# Side-chain recognition at the SH2 domain of B-cell linker protein

The target is the SH2 domain of chicken (Gallus gallus) B-cell linker protein.

Target sequence: WYAATCDRKTAEDALYRSNKDGSFLIRKSSGQDSRQPYTLVVFYNRRVYNIPIRFIESTRQYALGREKCGEERFDSVAEIVENHQHTSLVLIDSQNNTKDSTKLKYIV

Starting minibinder sequence: PSEEELERMFRRIERRMKRLGLSKLFEKFKKERSYENLLFFEAMLNAYEKGVEGVMGDMEDWLRWEGLQ

Predicted starting complex, target first:
């Protein structure tokens, strides 16, 4: 995997130009917070999703998305990517009450 | 953290967001008052005040996205 040096807007534009479901990249998060060092950006069904990658300092592990009971934790960002190349990533838009899923297919 | 501490954090964030012209985003934030959200927004507001681009969008996406499990 590769952490892009682009900002949120540049990442979104690249994903829209790819226009392929399952296109993704990893960027540094906009905030200056070590608890969320990266953001996974995914394209699906003509939408771009920005999903936080959290860093758990106590165990030095990463987790995808917001904190949830029973969440899967990984020793590296690469393991998150590898896991979701085989296991669908759930994409939730609570504003529209939509729930989609996709695997990570094409690194941009 | 105590309920009183959470309330103080929430009111501090409320005042900051209103002062920064982010009242519409605050209305979405106030619906979900978890400690995780309070910590996240406090850090993101610091970056927003420094002029970091994309922070508002990331705050909106944080409130919209529920995770994978």
């Amino acid at each position: 995997w590769y952490a892009a040096t682009c900002d949120r807007k540049t990442a979104e534009d690249a994903l829209y130009r790819s226009n392929k479901d399952g296109s993704f990249l990893i960027r540094k998060s906009s905030g200056q917070d070590s608890r969320q060092p990266y953001t996974l950006v995914v394209f699906y069904n003509r939408r771009v999703y920005n999903i936080p990658i959290r860093f758990i300092e106590s165990t030095r592990q990463y987790a995808l998305g917001r904190e949830k009971c029973g969440e899967e934790r990984f020793d590296s960002v690469a393991e998150i990517v590898e896991n979701h190349q085989h296991t669908s990533l759930v994409l939730i838009d609570s504003q529209n009450n939509t729930k989609d899923s996709t695997k990570l297919k094409y690194i941009v | 953290p105590s309920e009183e501490e959470l309330e103080r954090m929430f009111r501090r964030i409320e005042r900051r967001m209103k002062r920064l012209g982010l009242s519409k985003l605050f209305e979405k934030f106030k619906k979900e008052r978890s400690y995780e959200n309070l910590l996240f927004f406090e850090a993101m507001l610091n970056a927003y005040e420094k002029g970091v681009e994309g922070v508002m969008g990331d705050m909106e996406d944080w409130l919209r996205w529920e995770g994978l499990q």

All structures here are computer models, and every effect on binding is predicted from them rather than measured.

## The binder's fourth helix and its neighbours

The first mutant changes binder glycine 54 to threonine and is expected to reduce affinity. Gly54 lies in the loop before the fourth helix, just brushing target Arg8 and Ser30. The mutant cannot be placed reliably on the target, so contacts offer no explanation, though the loop may need glycine's small size or flexibility.

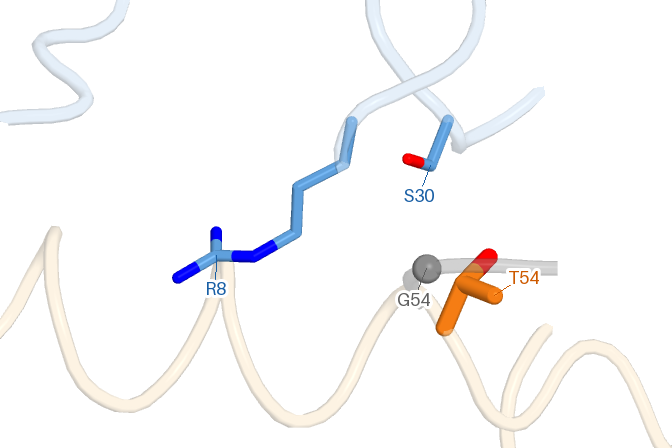
Binder glycine 54 to threonine beside target Arg8 and Ser30, with the old residue gray, the new one orange and target residues blue. Each close-up shows one of several predicted models, with close polar atoms joined by dashes; the text follows the consensus of the predictions, so the two can differ.

Changing tryptophan 65 to phenylalanine, in the binder's strand, is expected to enhance affinity. Tryptophan only grazes target Arg66 and Ile92, whereas phenylalanine settles against target Tyr49, Asn50 and Asp93. Next door, binder Glu66 gains a salt bridge with target Arg66. The smaller ring appears to fit this surface better, and the mutant becomes the best design so far.

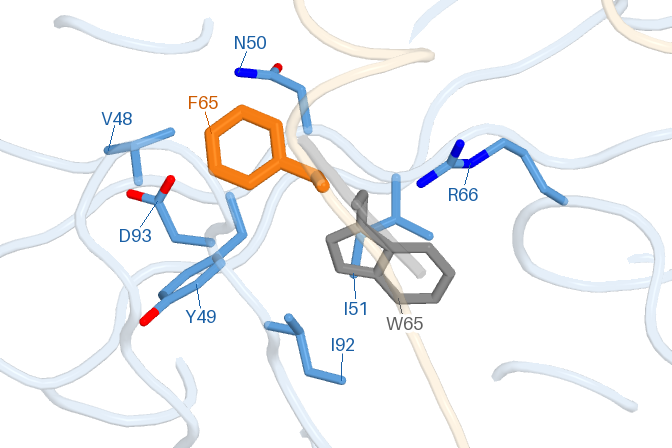
Binder tryptophan 65 to phenylalanine, with target Tyr49, Asn50, Arg66, Ile92 and Asp93.

Further along the strand, glycine 67 to valine is predicted to be harmless, with no clear benefit. Valine turns glancing contacts into hydrophobic packing with target Ile51, Leu64 and Leu89. Losses elsewhere may offset this, including a backbone hydrogen bond from binder Gly57 to target Arg8. The design keeps its glycine.

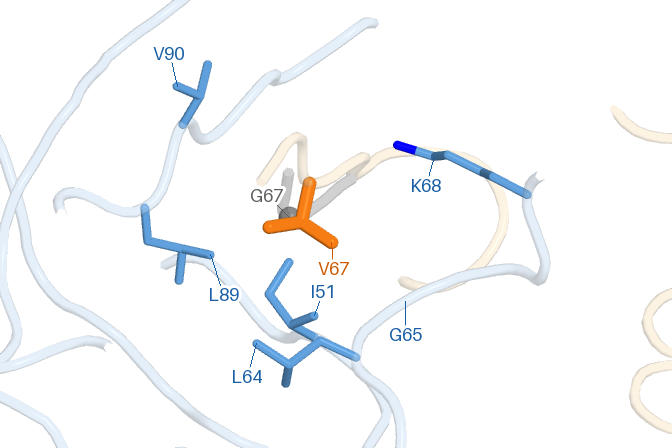
Binder glycine 67 to valine among target Ile51, Leu64, Lys68 and Leu89.

Mutating arginine 64 to lysine, at the end of the fourth helix, is predicted to be harmful. Arginine lies against target Asp93 and Gln95, forms a salt bridge with that aspartate and hydrogen-bonds through its backbone to target Ser94. Lysine keeps only part of the bonding to the serine, suggesting that positive charge alone cannot replace the broad guanidinium group.

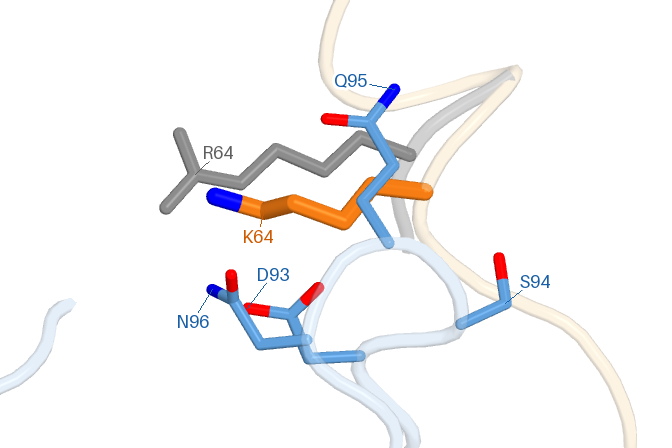
Binder arginine 64 to lysine next to target Asp93, Ser94 and Gln95.

In the binder's third helix, glutamate 36 to arginine is expected to reduce affinity. The reversal trades a salt bridge with target Arg54 for one with target Glu67, relieving a close approach of two acids. It also brings positive charge near target Arg73, which may undercut that advantage.

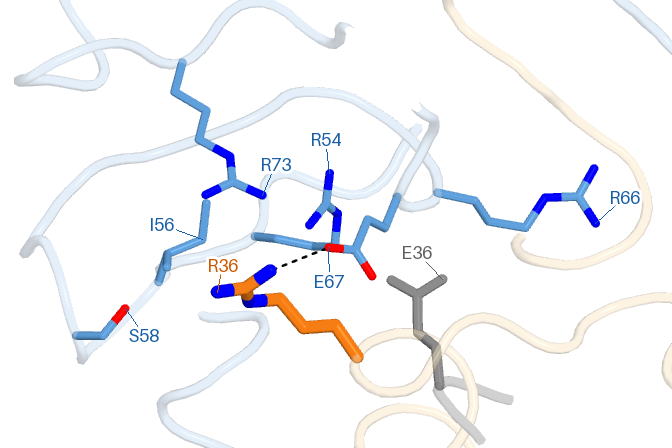
Binder glutamate 36 to arginine, with target Arg54, Glu67 and Arg73.

Back in the fourth helix, tryptophan 62 to aspartate is predicted to be very harmful. The indole spreads across target Gln36, Pro52, Arg54 and Arg66, a surface that a short carboxylate probably cannot cover. The mutant yields no dependable model of the complex.

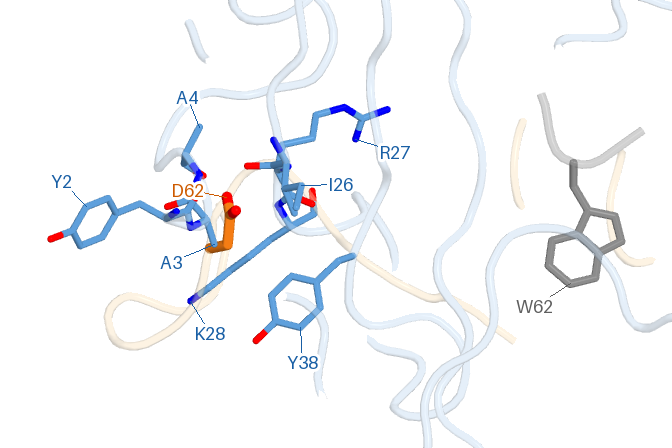
Binder tryptophan 62 to aspartate overlaid on the earlier design's pose, with target residues including Tyr2, Ile26, Arg27 and Tyr38.

Together, glycine 54 to asparagine and glycine 57 to arginine are expected to reduce affinity sharply. These binder glycines make backbone hydrogen bonds to target Ser30 and Arg8, respectively, and the mutant's position on the target is uncertain. Crowding or repulsion between arginines is plausible, but neither mutation can be blamed individually.

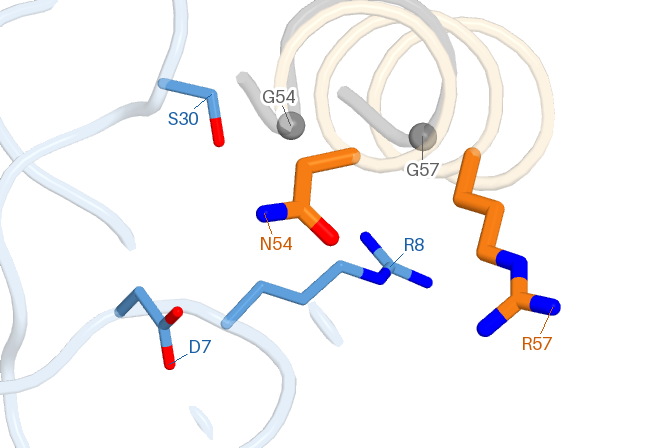
Binder glycine 54 to asparagine and glycine 57 to arginine, near target Asp7, Arg8 and Ser30.

The mutation of binder tryptophan 62 to tyrosine is predicted to be harmful. Tyrosine preserves the contacts with target Pro52 and Arg66 but no longer reaches target Gln36 or Arg54. The penalty is milder than with aspartate, as though a single aromatic ring does part of the indole's job.

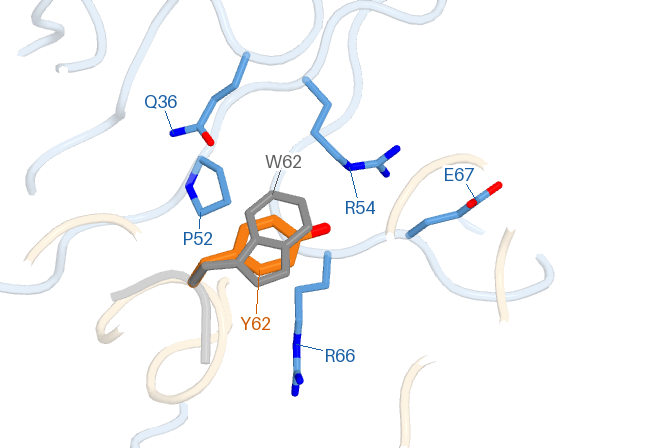
Binder tryptophan 62 to tyrosine, with target Gln36, Pro52, Arg54 and Arg66.

## The target loops around Arg66, Asp93 and Ser30

Pairing glutamate 32 to tyrosine with glycine 67 to valine is expected to enhance affinity. In a binder loop, Tyr32 replaces a salt bridge to target Arg66 with a hydrogen bond and packing, both natural for a phenol beside arginine. Valine again nestles against target Ile51, Leu64 and Leu89. Since valine alone makes little difference, the gain seems to need the tyrosine, although the two may cooperate. Both join Phe65 in the best design so far.

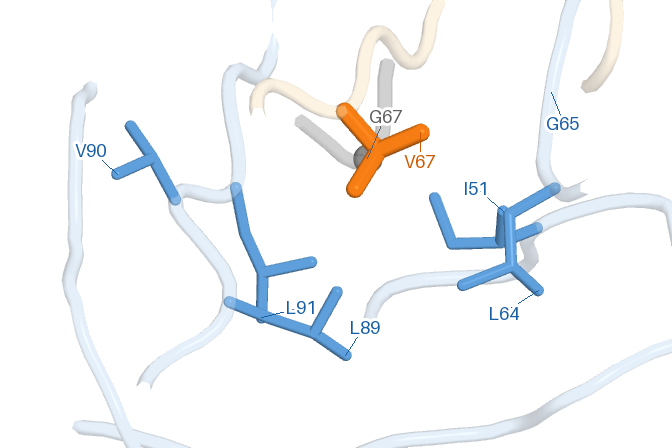
Binder glycine 67 to valine, one mutation of the pair, with target Ile51, Leu64, Leu89 and Leu91.

A mutant combining glutamate 36 to histidine and arginine 64 to lysine is predicted to be very harmful. Histidine stays against target Glu67 and adds a backbone hydrogen bond to it. Lysine retains arginine's packing and backbone bonds this time, but again lacks the salt bridge with target Asp93. That loss probably contributes, though the histidine's share is unknown.

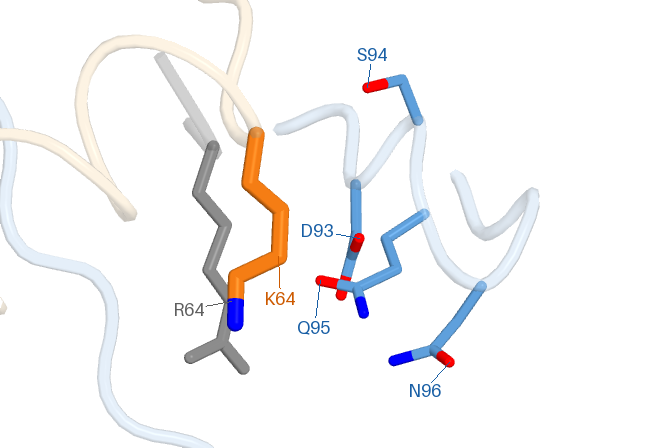
Binder arginine 64 to lysine in the double mutant, beside target Asp93, Ser94 and Gln95.

Changing valine 55 to asparagine, in the fourth helix, is expected to reduce affinity. Valine scarcely meets target Ser30 and Gly31, while asparagine hydrogen-bonds to the serine. However, binder Asp58 loses its bond to that serine's backbone, and other contacts shift in both directions, leaving no clear cause.

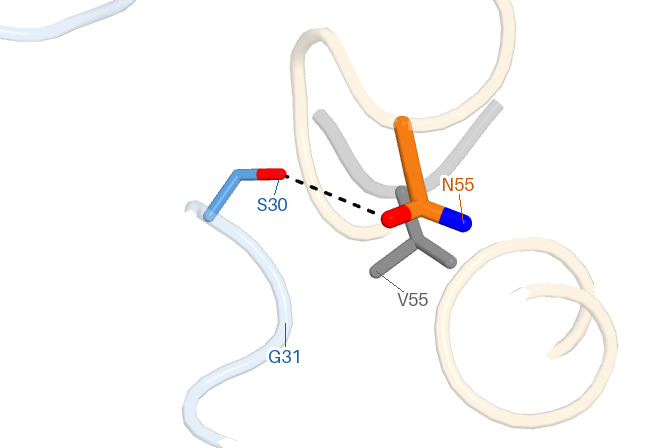
Binder valine 55 to asparagine beside target Ser30 and Gly31.

One turn along, aspartate 58 to histidine is predicted to be harmless. A hydrogen bond to the backbone of target Ser30 gives way to one with target Gln36. The exchange appears roughly even and is not carried forward.

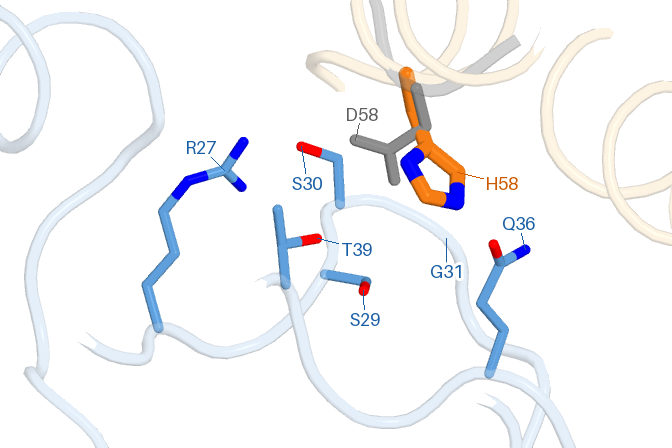
Binder aspartate 58 to histidine, with target Arg27, Ser30 and Gln36.

In the binder's strand, leucine 68 to lysine is expected to leave affinity about the same. Both residues pair backbone to backbone with target Val90 and rest against it and target Ile92. Lysine's hydrocarbon stem seems to substitute for leucine despite the nearby charge of target Lys99. Leucine stays in the design.

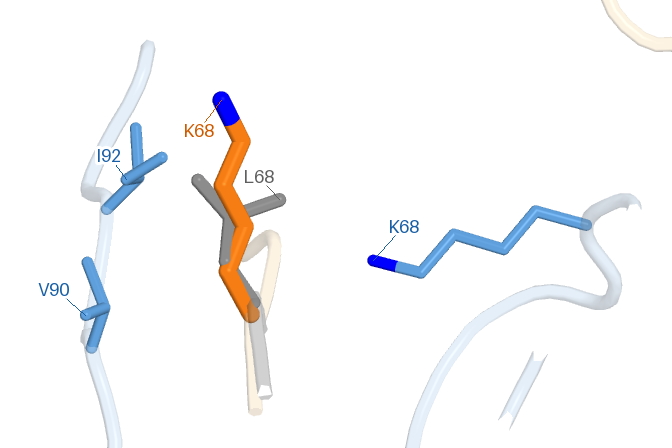
Binder leucine 68 to lysine, with the target's Lys68, Val90 and Ile92.

On the background containing Tyr32 and Val67, binder tryptophan 62 to aspartate is expected to reduce affinity greatly. Aspartate still touches target Pro52 and Arg66 and even forms a salt bridge with the latter, but that arginine loses hydrogen bonds to binder Tyr32 and the binder backbone at positions 62 and 63. A complementary charge is apparently a poor substitute for a large ring.

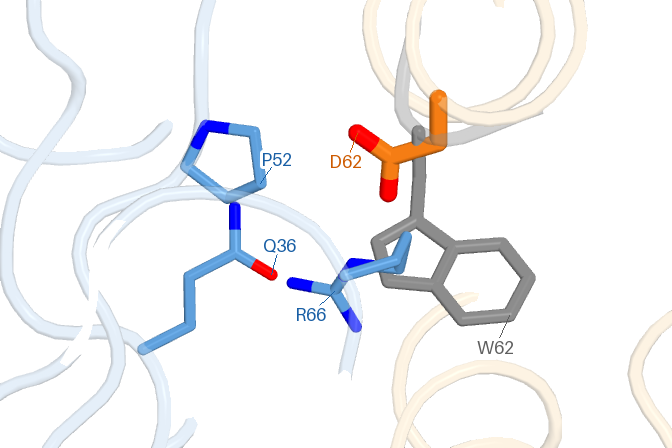
Binder tryptophan 62 to aspartate, with target Gln36, Pro52 and Arg66.

On the same background, glutamate 36 to arginine is predicted to be harmful. Here glutamate simply leans on target Glu67 and has no salt bridge to lose, while arginine adds a salt bridge and a backbone hydrogen bond to that residue. Both mutants with this arginine place it near target Arg73, making repulsion a reasonable shared explanation.

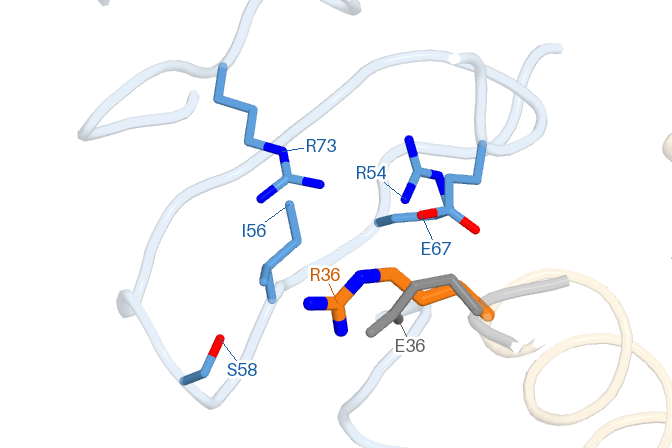
Binder glutamate 36 to arginine among target Arg54, Ile56, Glu67 and Arg73.

Introducing aspartate 61 to methionine with arginine 64 to phenylalanine is expected to reduce affinity severely. The original fourth-helix residues form salt bridges with target Arg8 and Asp93, respectively, which neither hydrophobic replacement can supply. No trustworthy bound arrangement emerges, and the two effects cannot be separated.

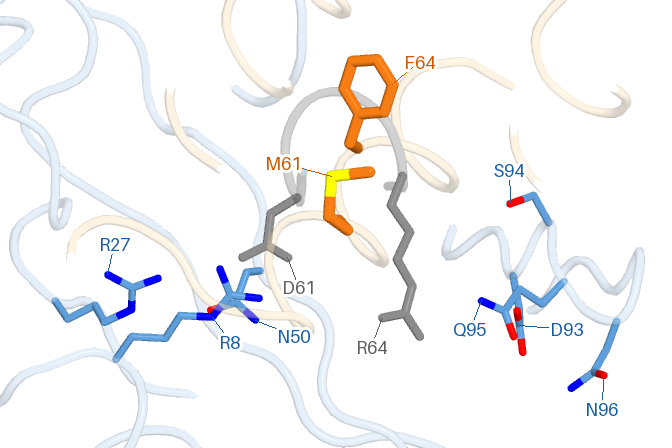
Binder aspartate 61 to methionine and arginine 64 to phenylalanine, with target Arg8, Asn50, Asp93 and Gln95.

The strand mutation glutamate 66 to tryptophan is predicted to be very harmful. Tryptophan maintains the backbone pairing with target Ile92 and adds packing against target Arg66 and Lys68, but forfeits the salt bridge to that arginine. Beside these basic residues, negative charge seems worth more than added bulk.

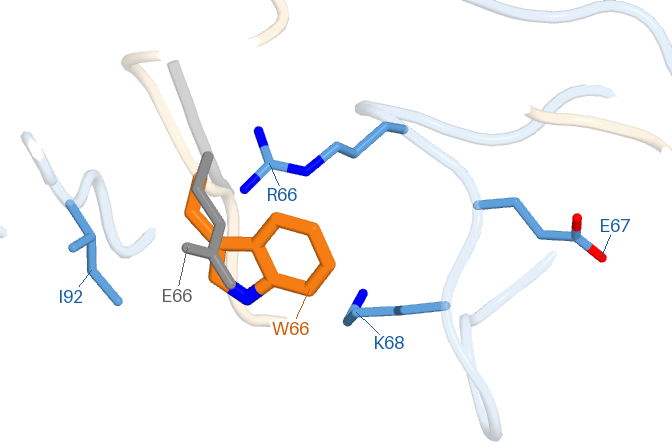
Binder glutamate 66 to tryptophan, with target Arg66, Lys68 and Ile92.

## The surface around target Gln36

Changing phenylalanine 40 to asparagine, in the binder's third helix, is expected to enhance affinity greatly. Phenylalanine presses against target Arg35, Gln36 and Arg54, whereas the new residue makes a backbone hydrogen bond with that glutamine. Binder Trp62 also gains a hydrogen bond to target Gln36 while leaving target Pro52, and binder Leu39 now meets target Arg35. A smaller, polar residue may let its neighbours settle more comfortably on this polar surface. The mutation is kept.

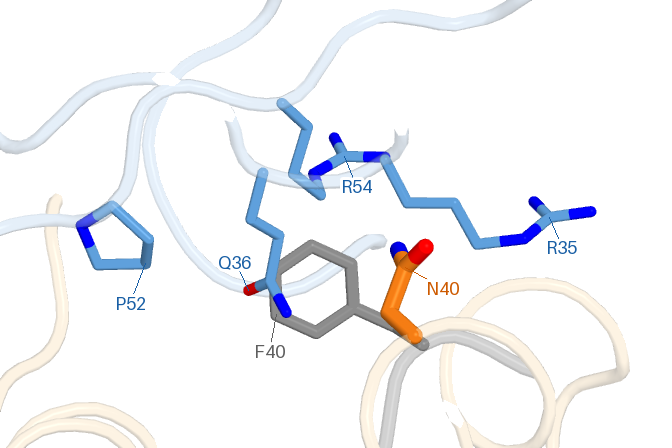
Binder phenylalanine 40 to asparagine, with target Arg35, Gln36, Pro52 and Arg54.

## The whole interface

The best design overall differs from the start by Tyr32, Asn40, Phe65 and Val67, and is predicted to bind far more strongly.

Final sequence: PSEEELERMFRRIERRMKRLGLSKLFEKFKKYRSYENLLNFEAMLNAYEKGVEGVMGDMEDWLRFEVLQ

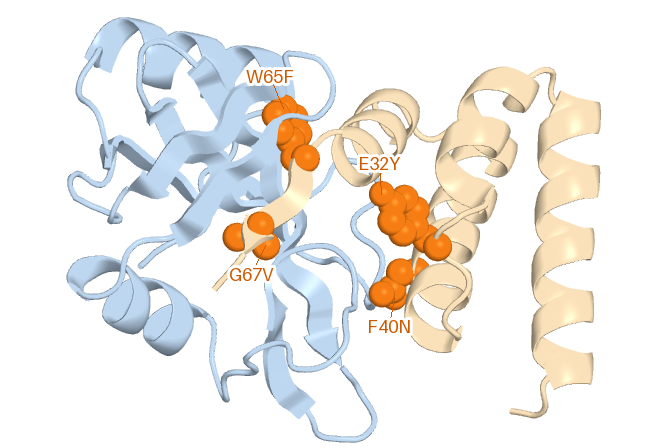
The final complex, with the target pale blue, the binder pale orange and side chains that differ from the start as orange spheres.

The predictions favor a binder whose fourth helix and strand carry the interface. They call for tryptophan at 62 against target Arg66, arginine at 64 paired with target Asp93, phenylalanine at 65 against target Tyr49 and Asn50, and glutamate at 66 paired with target Arg66. Binder Asp61, opposite target Arg8, also looks worth keeping, although it is never changed alone.

Around this core, the models prefer a small polar asparagine at binder position 40, and tyrosine at 32 combined with valine at 67 on the target's hydrophobic patch. Binder positions 58 and 68 tolerate histidine and lysine, respectively. The predictions argue against enlarging binder Gly54, placing asparagine at 55 or arginine at 36, shrinking the ring at 62, and giving up the salt bridges at 64 and 66, even for a similar charge or extra packing.